The target is a heme-binding protein from Paenibacillus montanisoli, and the chain shown may be only one domain of it. The binder is a minibinder of 65 residues, built around two helices that both touch the target.

Target sequence: MSLTLAKHLLAASVHKAVLMGLRCDIAIADEGGNMVAFYRMDQARAGDIEVSQNKAWSSVALKMPTSVIAQMAQPGGDAYGINTTNNGRVVILGGGIPLRSRNKVIGGVGVSGGTSAQDAEVADAAVQAFHYLASHAT
Starting binder sequence: MRERDRRRSERMIKYLKRQIRSAEEDLKRSTDGEVRRELEEILALLKDLLAEIKEEFRRAEEERQ

Folding the sequences together gives this model.
């Protein structure tokens, strides 16, 4: 994950959020879950800053969308309580999606500002941009 | 410059040009001042990224000489 690529992904998600009428915080992480780039839309809630960053991190650390983590974390699920691990850093809300190249997680996107479903839609715009730009890398 | 790096740069440039055109079309259709301001911010970001990629490509070609 380069800063240049991360900027492209941010632009895609911000554009989607604008068209949806949302004010989002959007984070791009590398393969280690480290923050590469962050974009806070004007009037995006301050409470969504850390959530978006932790969604990006969670998707990388667990190698799955945070919506899938959320499903597994329901009462009676195999991952119930996972959100209490890692100092509470694991987010069990949709909007975090791992970025895969040749079946390897090389980064993640995290979005917060709407409903979990809306956040996932905004994150998906970055995923689509990533697949377009990275699909032919060797 | 390696052939794969050239193709990646060309794809990024093509993608950015398409996104710039898309945002410009949305700006023409928009009458909401806040939406227009956000689209102008996106356009500025995309144009800066496009200039960076073109400059990186230009420098890489010069180093090959």
């Amino acid at each position: 994950m380069s800063l240049t690529l991360a900027k492209h992904l941010l632009a895609a998600s911000v554009h989607k959020a604008v068209l949806m009428g949302l004010r989002c915080d959007i984070a791009i992480a590398d393969e280690g879950g480290n923050m590469v780039a962050f974009y806070r839309m004007d009037q995006a809630r301050a409470g969504d800053i850390e959530v978006s960053q932790n969604k990006a991190w969670s998707s990388v650390a667990l190698k799955m969308p945070t919506s899938v983590i959320a499903q597994m974390a329901q009462p009676g699920g195999d991952a119930y309580g996972i959100n209490t691990t890692n100092n509470g850093r694991v987010v069990i809300l949709g909007g975090g999606i791992p970025l895969r190249s040749r079946n390897k997680v090389i980064g993640g996107v995290g979005v917060s500002g709407g409903t979990s479903a809306q956040d996932a839609e905004v994150a998906d715009a970055a995923v689509q941009a990533f697949h377009y730009l990275a699909s032919h890398a060797t | 410059m390696r052939e794969r790096d050239r193709r990646r740069s060309e794809r990024m440039i093509k993608y950015l040009k398409r996104q710039i055109r898309s945002a410009e079309e949305d700006l023409k259709r928009s009458t909401d001042g806040e939406v227009r301001r956000e689209l102008e911010e996106i356009l500025a970001l995309l144009k800066d990224l496009l200039a960076e990629i073109k400059e990186e490509f230009r420098r890489a070609e010069e180093e090959r000489q």

The site is mostly helical. The target's Thr4, Leu5, Lys7, His8, Ala11, Ala12, Val14, His15, Val18 and Leu19 form one face, joined by Ala129, Tyr132 and Leu133 from a later helix. Tyr39 comes from a strand, and Arg23 and Asp42 from loops. The surface is thus largely greasy, with two histidines in the middle and positive charge at Lys7 and Arg23. In the starting model, binder helix 1 lies near Tyr132 and Leu133, while helix 2 runs along Ala11 to Val18, with Glu34 and Glu38 pairing with Arg23 and Glu52 with Lys7.

All structures and binding outcomes here are computed, and none has been tested in the laboratory.

The first step is p.Glu56Met, late in binder helix 2, where Glu56 only grazes the target's Thr4. May I ask you to tell me whether this variant is predicted to bind less or more avidly than the best design so far?

Result: About equally avidly, by prediction, so the best design so far stays as it is. Met56 makes no steady contact with the target. The position probably sits too far out at the edge for its side chain to matter much.

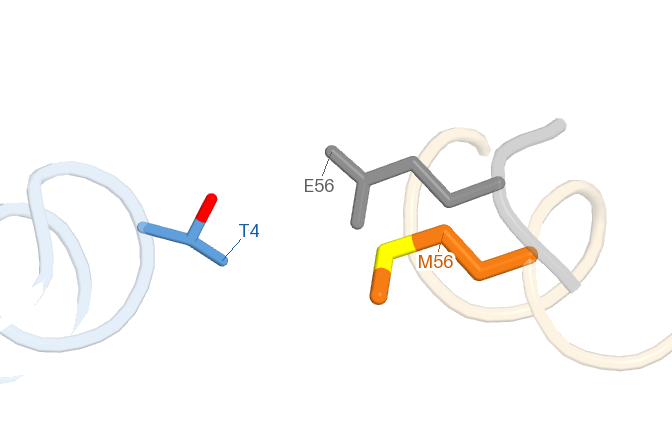
Close-up of p.Glu56Met, with the old side chain in gray, the new one in orange and the target's Thr4 in blue. In every panel, a dashed line is a polar contact in that particular model; a bond that most other predictions lack is treated as absent in the text.

Next comes p.Glu38Phe, in helix 2. Glu38 packs against the target's Val18 and Arg23 and forms a salt bridge with Arg23, but also lies near the like-charged Asp42. In terms of predicted binding, is the swap an improvement or a regression?

Result: A regression, the model suggests, and the swap is dropped. The binder no longer settles into a dependable placement, so there are no new contacts to read. A large greasy side chain may be poorly suited to a spot beside the charged Arg23 and Asp42.

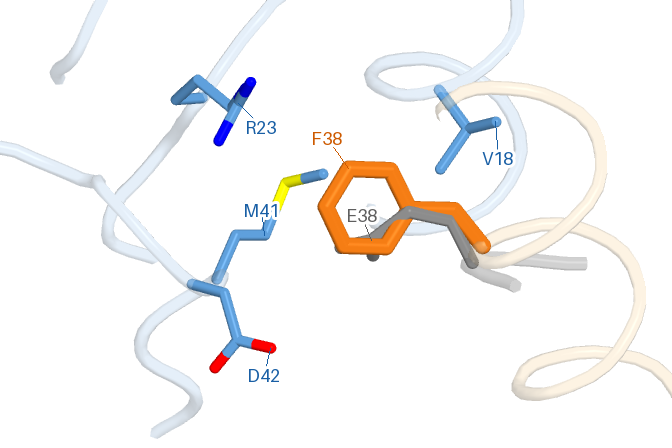
Close-up of p.Glu38Phe with the target's Val18, Arg23, Met41 and Asp42.

The next step is p.Ile42Glu, midway along helix 2, where Ile42 packs on the target's Val14, His15 and Val18. Where is the variant expected to land relative to the best design so far?

Result: Far below it, by prediction, and Ile42 stays. No trustworthy pose emerges. A likely reason is that a charged side chain is poorly suited to a spot lined by two valines.

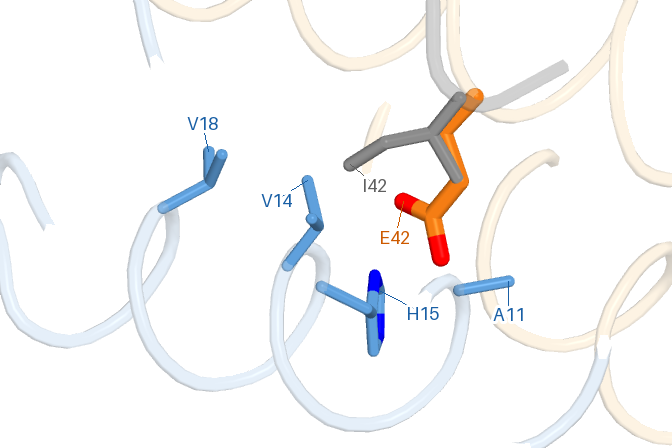
Close-up of p.Ile42Glu with the target's Ala11, Val14, His15 and Val18.

One turn earlier in helix 2, Leu39 packs on the target's Val18, and the swap is p.Leu39Val. Which direction does the predicted affinity move?

Result: Downward, and the swap is not kept. The modeled complex again lacks a reliable placement. Val is shorter than Leu, so it may fill the space beside Val18 less well.

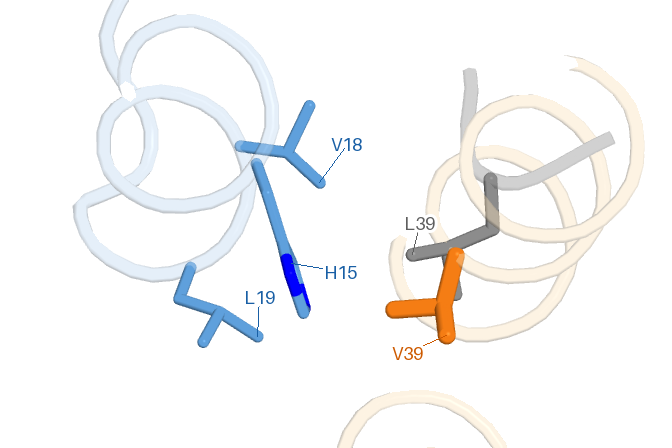
Close-up of p.Leu39Val with the target's His15, Val18 and Leu19.

Position 42 returns with p.Ile42Ala. Ile42 still packs on the target's Val14, His15 and Val18. Is this variant worth synthesizing if the goal is a design predicted to bind more tightly?

Result: No, it is predicted to be far worse, and Ile42 remains. The pose is again unreliable. Ala is greasy but small, so the likely loss is bulk, just as the Glu swap loses greasy character.

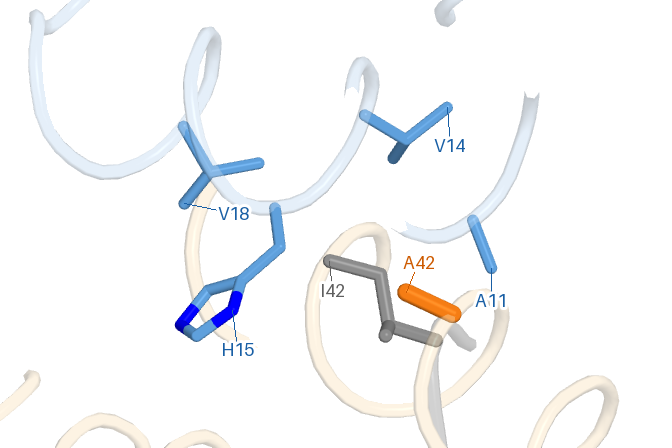
Close-up of p.Ile42Ala with the target's Ala11, Val14, His15 and Val18.

The next step is p.Leu46Tyr, in helix 2, where Leu46 packs on the target's Ala11. Is this variant predicted to bind less or more avidly than the best design so far?

Result: Far more avidly, according to the model, and it becomes the best design so far. Tyr46 keeps Ala11 and adds both packing and a hydrogen bond with the target's His15. In helix 1, Met12 also gains contact with His8. Tyr probably suits the spot because it offers a broad ring and a polar group together.

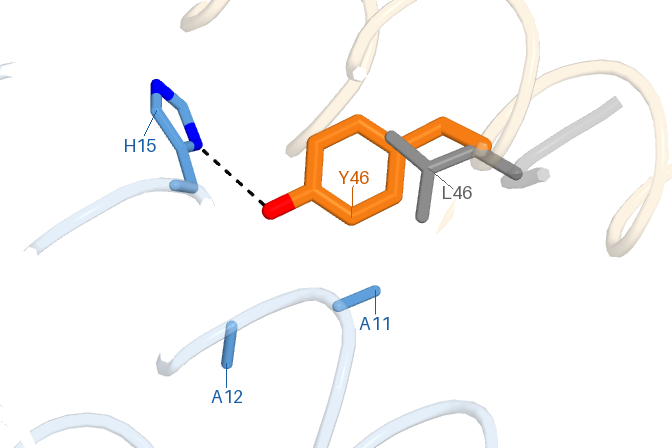
Close-up of p.Leu46Tyr with the target's Ala11, Ala12 and His15.

With Tyr46 in place, the swap is p.Leu39Ile, at the position that packs on the target's Val18. Is it a predicted improvement or a regression?

Result: A regression, by prediction, so Leu39 stays. Ile39 only skims Val18. Ile is as greasy as Leu but branches closer to the backbone, so shape seems to matter here, not just greasiness.

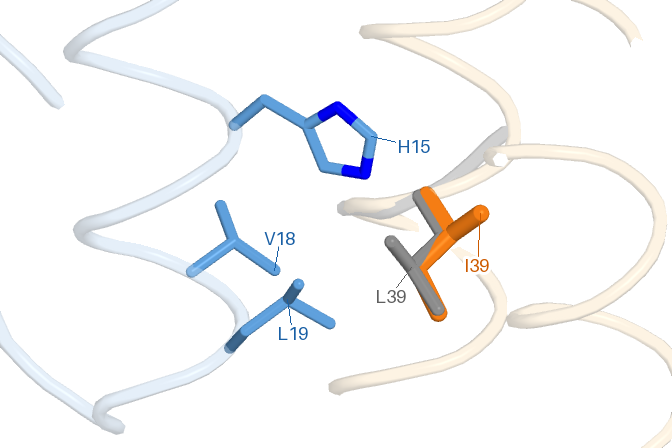
Close-up of p.Leu39Ile with the target's His15, Val18 and Leu19.

Now p.Glu38Leu. Glu38 packs on the target's Val18 and holds its salt bridge with Arg23, though it no longer sits near Asp42. Where is the variant expected to land?

Result: Far below the best design so far, in the model's estimate, and it is set aside. Leu38 has only a faint contact with the target's Met41. As with Phe, a bulky greasy side chain may simply be out of place so near a charged residue.

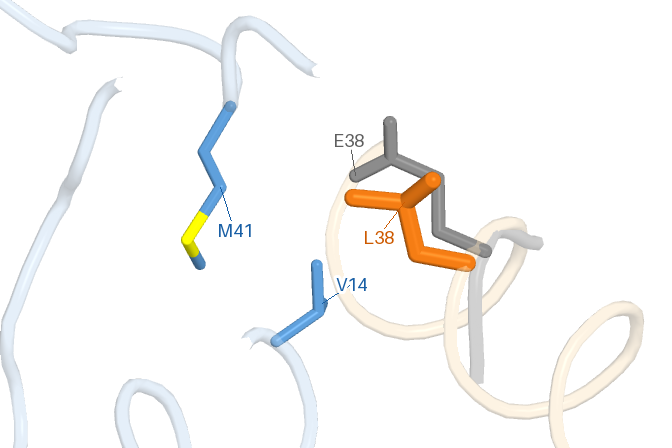
Close-up of p.Glu38Leu with the target's Val14 and Met41, the old binder laid onto the new pose.

The next step is p.Ile42Leu, where Ile42 packs on the target's Val14 and His15. Which direction does the predicted affinity move?

Result: Downward, and Ile42 is retained. Leu42 touches Val14 and His15 and adds Ala11, but Tyr46 loses its packing on His15. The different shape of Leu may disturb its neighbor, so an extra contact at one position need not help the whole.

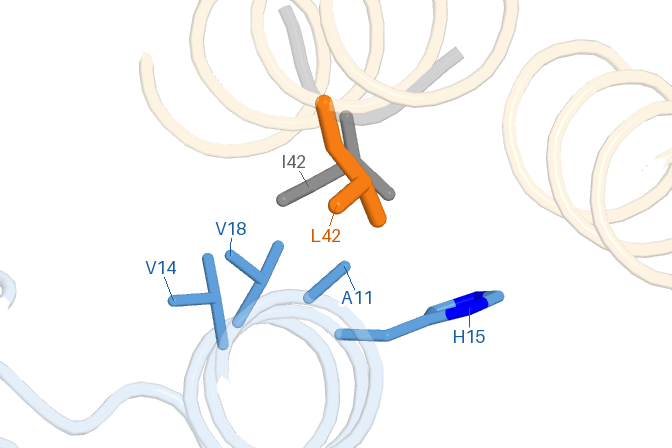
Close-up of p.Ile42Leu with the target's Ala11, Val14, His15 and Val18.

In helix 1, the swap is p.Tyr15Ala. Tyr15 packs on the target's His8, Ala129, Tyr132 and Leu133. Is the variant worth synthesizing in the hope of stronger predicted binding?

Result: No, it is predicted to bind less well, and Tyr15 stays. Ala15 reaches only Tyr132. Elsewhere Gln19 gains a hydrogen bond to His8, while Ile53 trades His8 for Thr4. The lost bulk of the ring is probably not repaid by these changes.

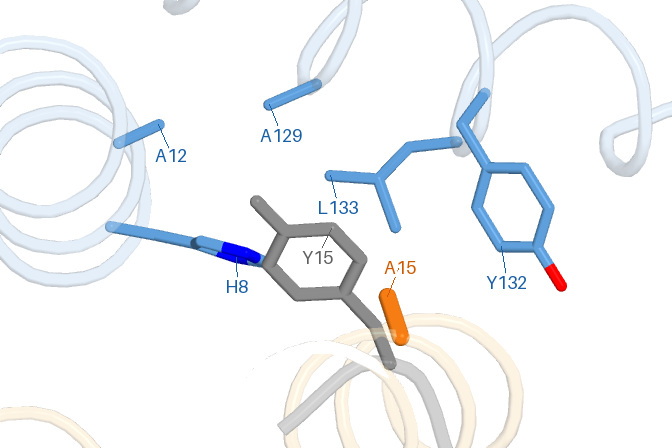
Close-up of p.Tyr15Ala with the target's His8, Ala12, Ala129, Tyr132 and Leu133.

Position 38 comes up again with p.Glu38Gly, which removes the side chain that packs on the target's Val18 and pairs with Arg23. Is the variant predicted to bind less or more avidly?

Result: More avidly, the model predicts, and it becomes the best design so far. Gly38 merely brushes Val18, and the salt bridge is gone. Meanwhile Arg11 gains packing on Tyr132, and Ile42 on Ala11. Having no side chain here may let the rest of the interface fit more closely, but the contacts do not settle the matter.

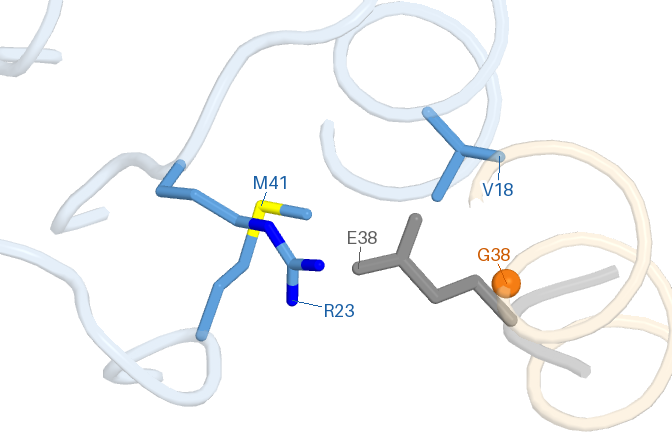
Close-up of p.Glu38Gly with the target's Val18, Arg23 and Met41.

The next step is p.Met12Phe, in helix 1, where Met12 packs on the target's Thr4, His8 and Leu133. In terms of predicted binding, is it an improvement or a regression?

Result: An improvement, by prediction, and the swap is carried forward. Phe12 keeps all three contacts and adds Leu5, while Arg11 gains a hydrogen bond to the backbone of Leu133. The larger aromatic side chain probably covers this greasy patch better.

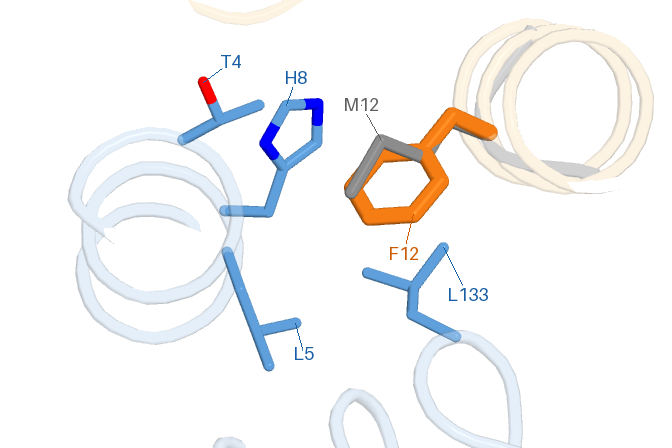
Close-up of p.Met12Phe with the target's Thr4, Leu5, His8 and Leu133.

Farther along helix 1, Ala23 lies close to the target's His15 with little real contact, and the swap is p.Ala23Leu. Where is the variant expected to land?

Result: Below the best design so far, by prediction, so Ala23 stays. Leu23 does pack on His15, but nearby Asp26 loses its hydrogen bond to His15 and its packing on Leu19. The added bulk probably displaces a more useful contact.

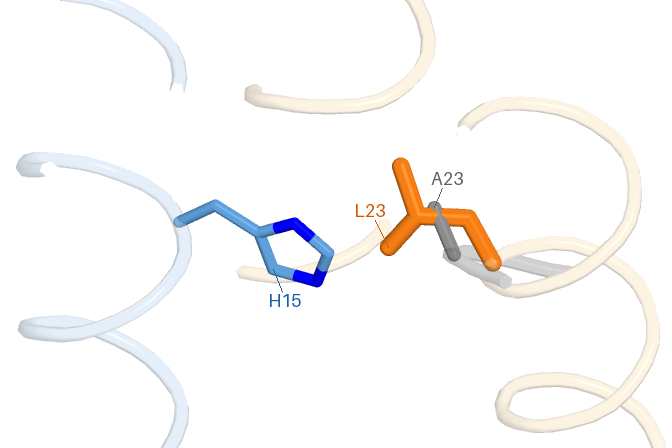
Close-up of p.Ala23Leu with the target's His15.

The same position is tried with p.Ala23His, again starting from an Ala that scarcely meets the target's His15. Which direction does the predicted affinity move?

Result: Sharply downward, and the swap is discarded. The model finds no placement it can stand behind, so the contacts cannot explain the drop. Like Leu, His is much larger than Ala, which hints that space is short here.

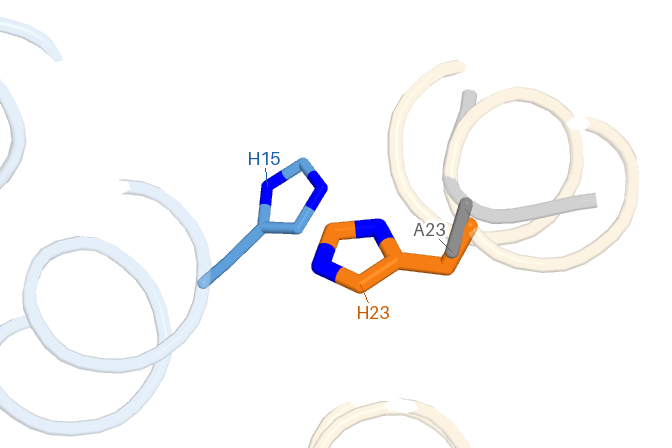
Close-up of p.Ala23His with the target's His15.

Toward the end of helix 2, Ile53 packs on the target's His8, and the swap is p.Ile53Tyr. Is it worth synthesizing if a gain in predicted affinity is the aim?

Result: No, the model predicts a loss, and Ile53 remains. Tyr53 packs on His8 and adds Thr4, so the listed contacts do not explain the result. Its larger size may carry a cost that they do not show.

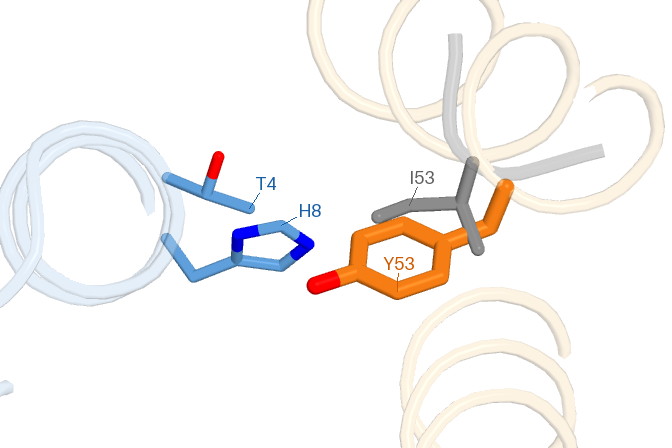
Close-up of p.Ile53Tyr with the target's Thr4 and His8.

The next step is p.Leu45Met, in helix 2, where Leu45 packs on the target's Ala11 and Tyr39. Is the variant predicted to bind less or more avidly?

Result: About equally avidly, in the model, so Leu45 is kept. Met45 touches the same two residues. The two side chains are similar in size and greasiness, which fits the unchanged outcome.

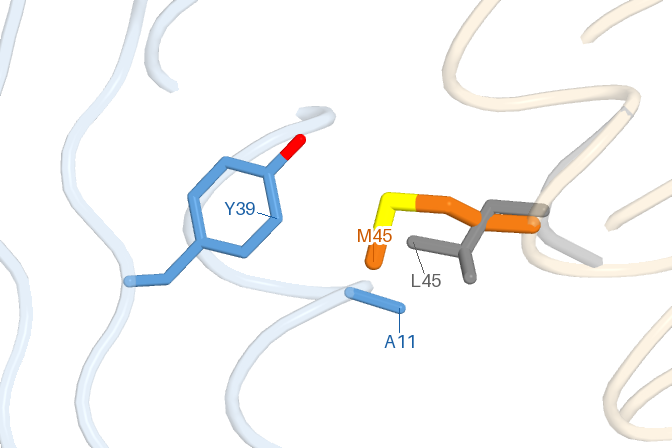
Close-up of p.Leu45Met with the target's Ala11 and Tyr39.

Back in helix 1, the swap is p.Tyr15Met. Tyr15 now packs on the target's Ala129, Tyr132 and Leu133. Is it a predicted improvement or a regression?

Result: A large regression, by prediction, and Tyr15 stays. Met15 keeps all three contacts. Arg11 gains a hydrogen bond to the backbone of His136 but loses its packing on Tyr132. The missing aromatic ring may matter, though the contacts alone do not account for so large a drop.

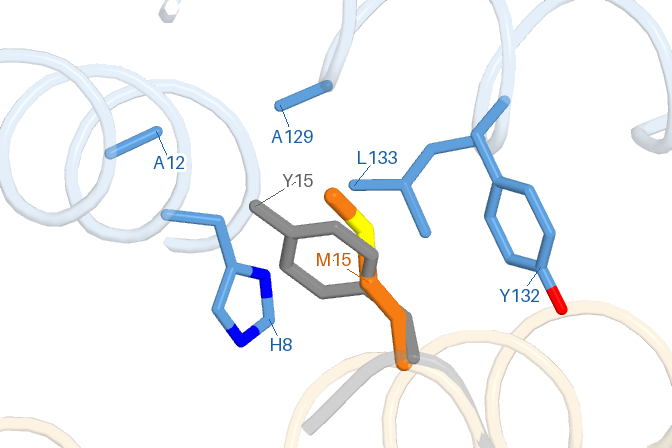
Close-up of p.Tyr15Met with the target's His8, Ala12, Ala129, Tyr132 and Leu133.

Beside it in helix 1, Leu16 packs on the target's His8, and the swap is p.Leu16Asp. Where is the variant expected to land?

Result: On par with the best design so far, by prediction, so Leu16 is kept. Asp16 exchanges packing for a hydrogen bond to His8. Tyr15 also gains contact with His8, and Tyr46 a hydrogen bond to the backbone of Ala11. His8 can probably be met through either greasy or polar contact.

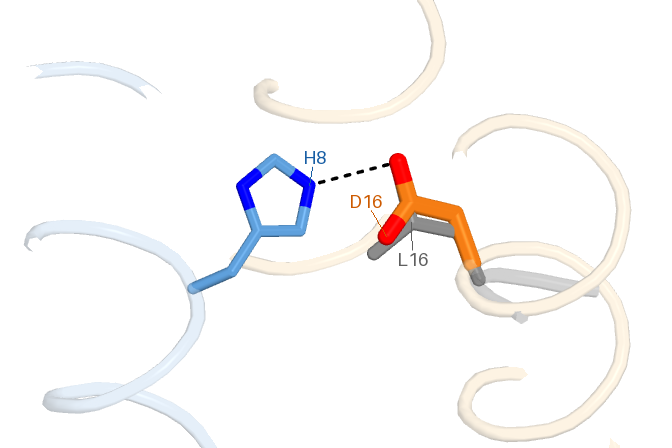
Close-up of p.Leu16Asp with the target's His8.

Which design, then, is the overall best? It is the one carrying p.Met12Phe/p.Glu38Gly/p.Leu46Tyr, predicted to bind far better than the starting design.

Final binder sequence: MRERDRRRSERFIKYLKRQIRSAEEDLKRSTDGEVRRGLEEILALYKDLLAEIKEEFRRAEEERQ

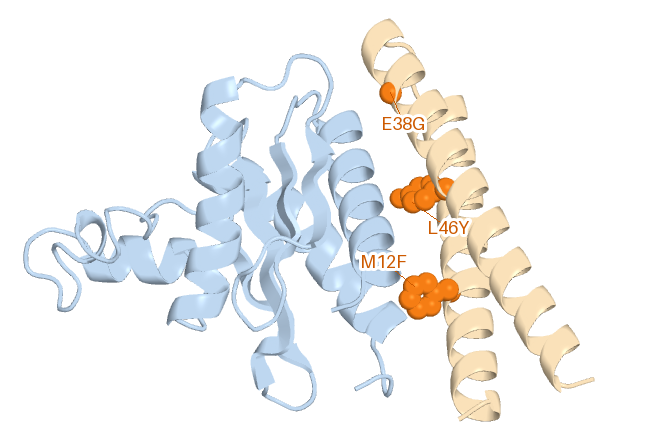
The whole final complex, with the target in pale blue, the binder in pale orange and the side chains that differ from the start shown as orange spheres.

What does this target want from a binder? The predictions favor a well-fitted greasy core on helix 2. Ile42 sits against Ala11, Val14 and His15, and Glu, Ala and Leu are all predicted to be worse there. Leu39 sits by Val18 and Leu19, and neither Val nor Ile is predicted to replace it well. Position 45 is more forgiving, accepting Leu or Met. At 46, Tyr is strongly favored over Leu, probably because it can both pack on His15 and hydrogen-bond with it.

On helix 1, the predictions favor aromatic side chains: Phe12 over Met against Thr4, Leu5, His8 and Leu133, and Tyr15 over Ala or Met against Ala129, Tyr132 and Leu133. Position 16 tolerates either Leu or Asp beside His8.

Small residues are favored at two positions that barely meet the target. Ala23 outdoes Leu and His in the predictions, and Gly38 outdoes Glu, while Phe and Leu fare worse than Glu at 38. The salt bridge from 38 to Arg23 therefore seems dispensable, though the reason for Gly's advantage remains uncertain. Ile53 is preferred to the bulkier Tyr, and position 56 appears indifferent to Glu or Met.

Charge may still have its place at the rim. In the final model Glu34 pairs with Arg23, Glu52 with Lys7, and Asp26 hydrogen-bonds with His15. No swap tests these three directly, but keeping them is sensible. Glu41 lies near the like-charged Asp42, a possible weak point that is also untested. Above all, the predictions advise against putting charge into the greasy core at 42, shrinking its side chains, or adding bulk that gains one contact while disturbing its neighbors.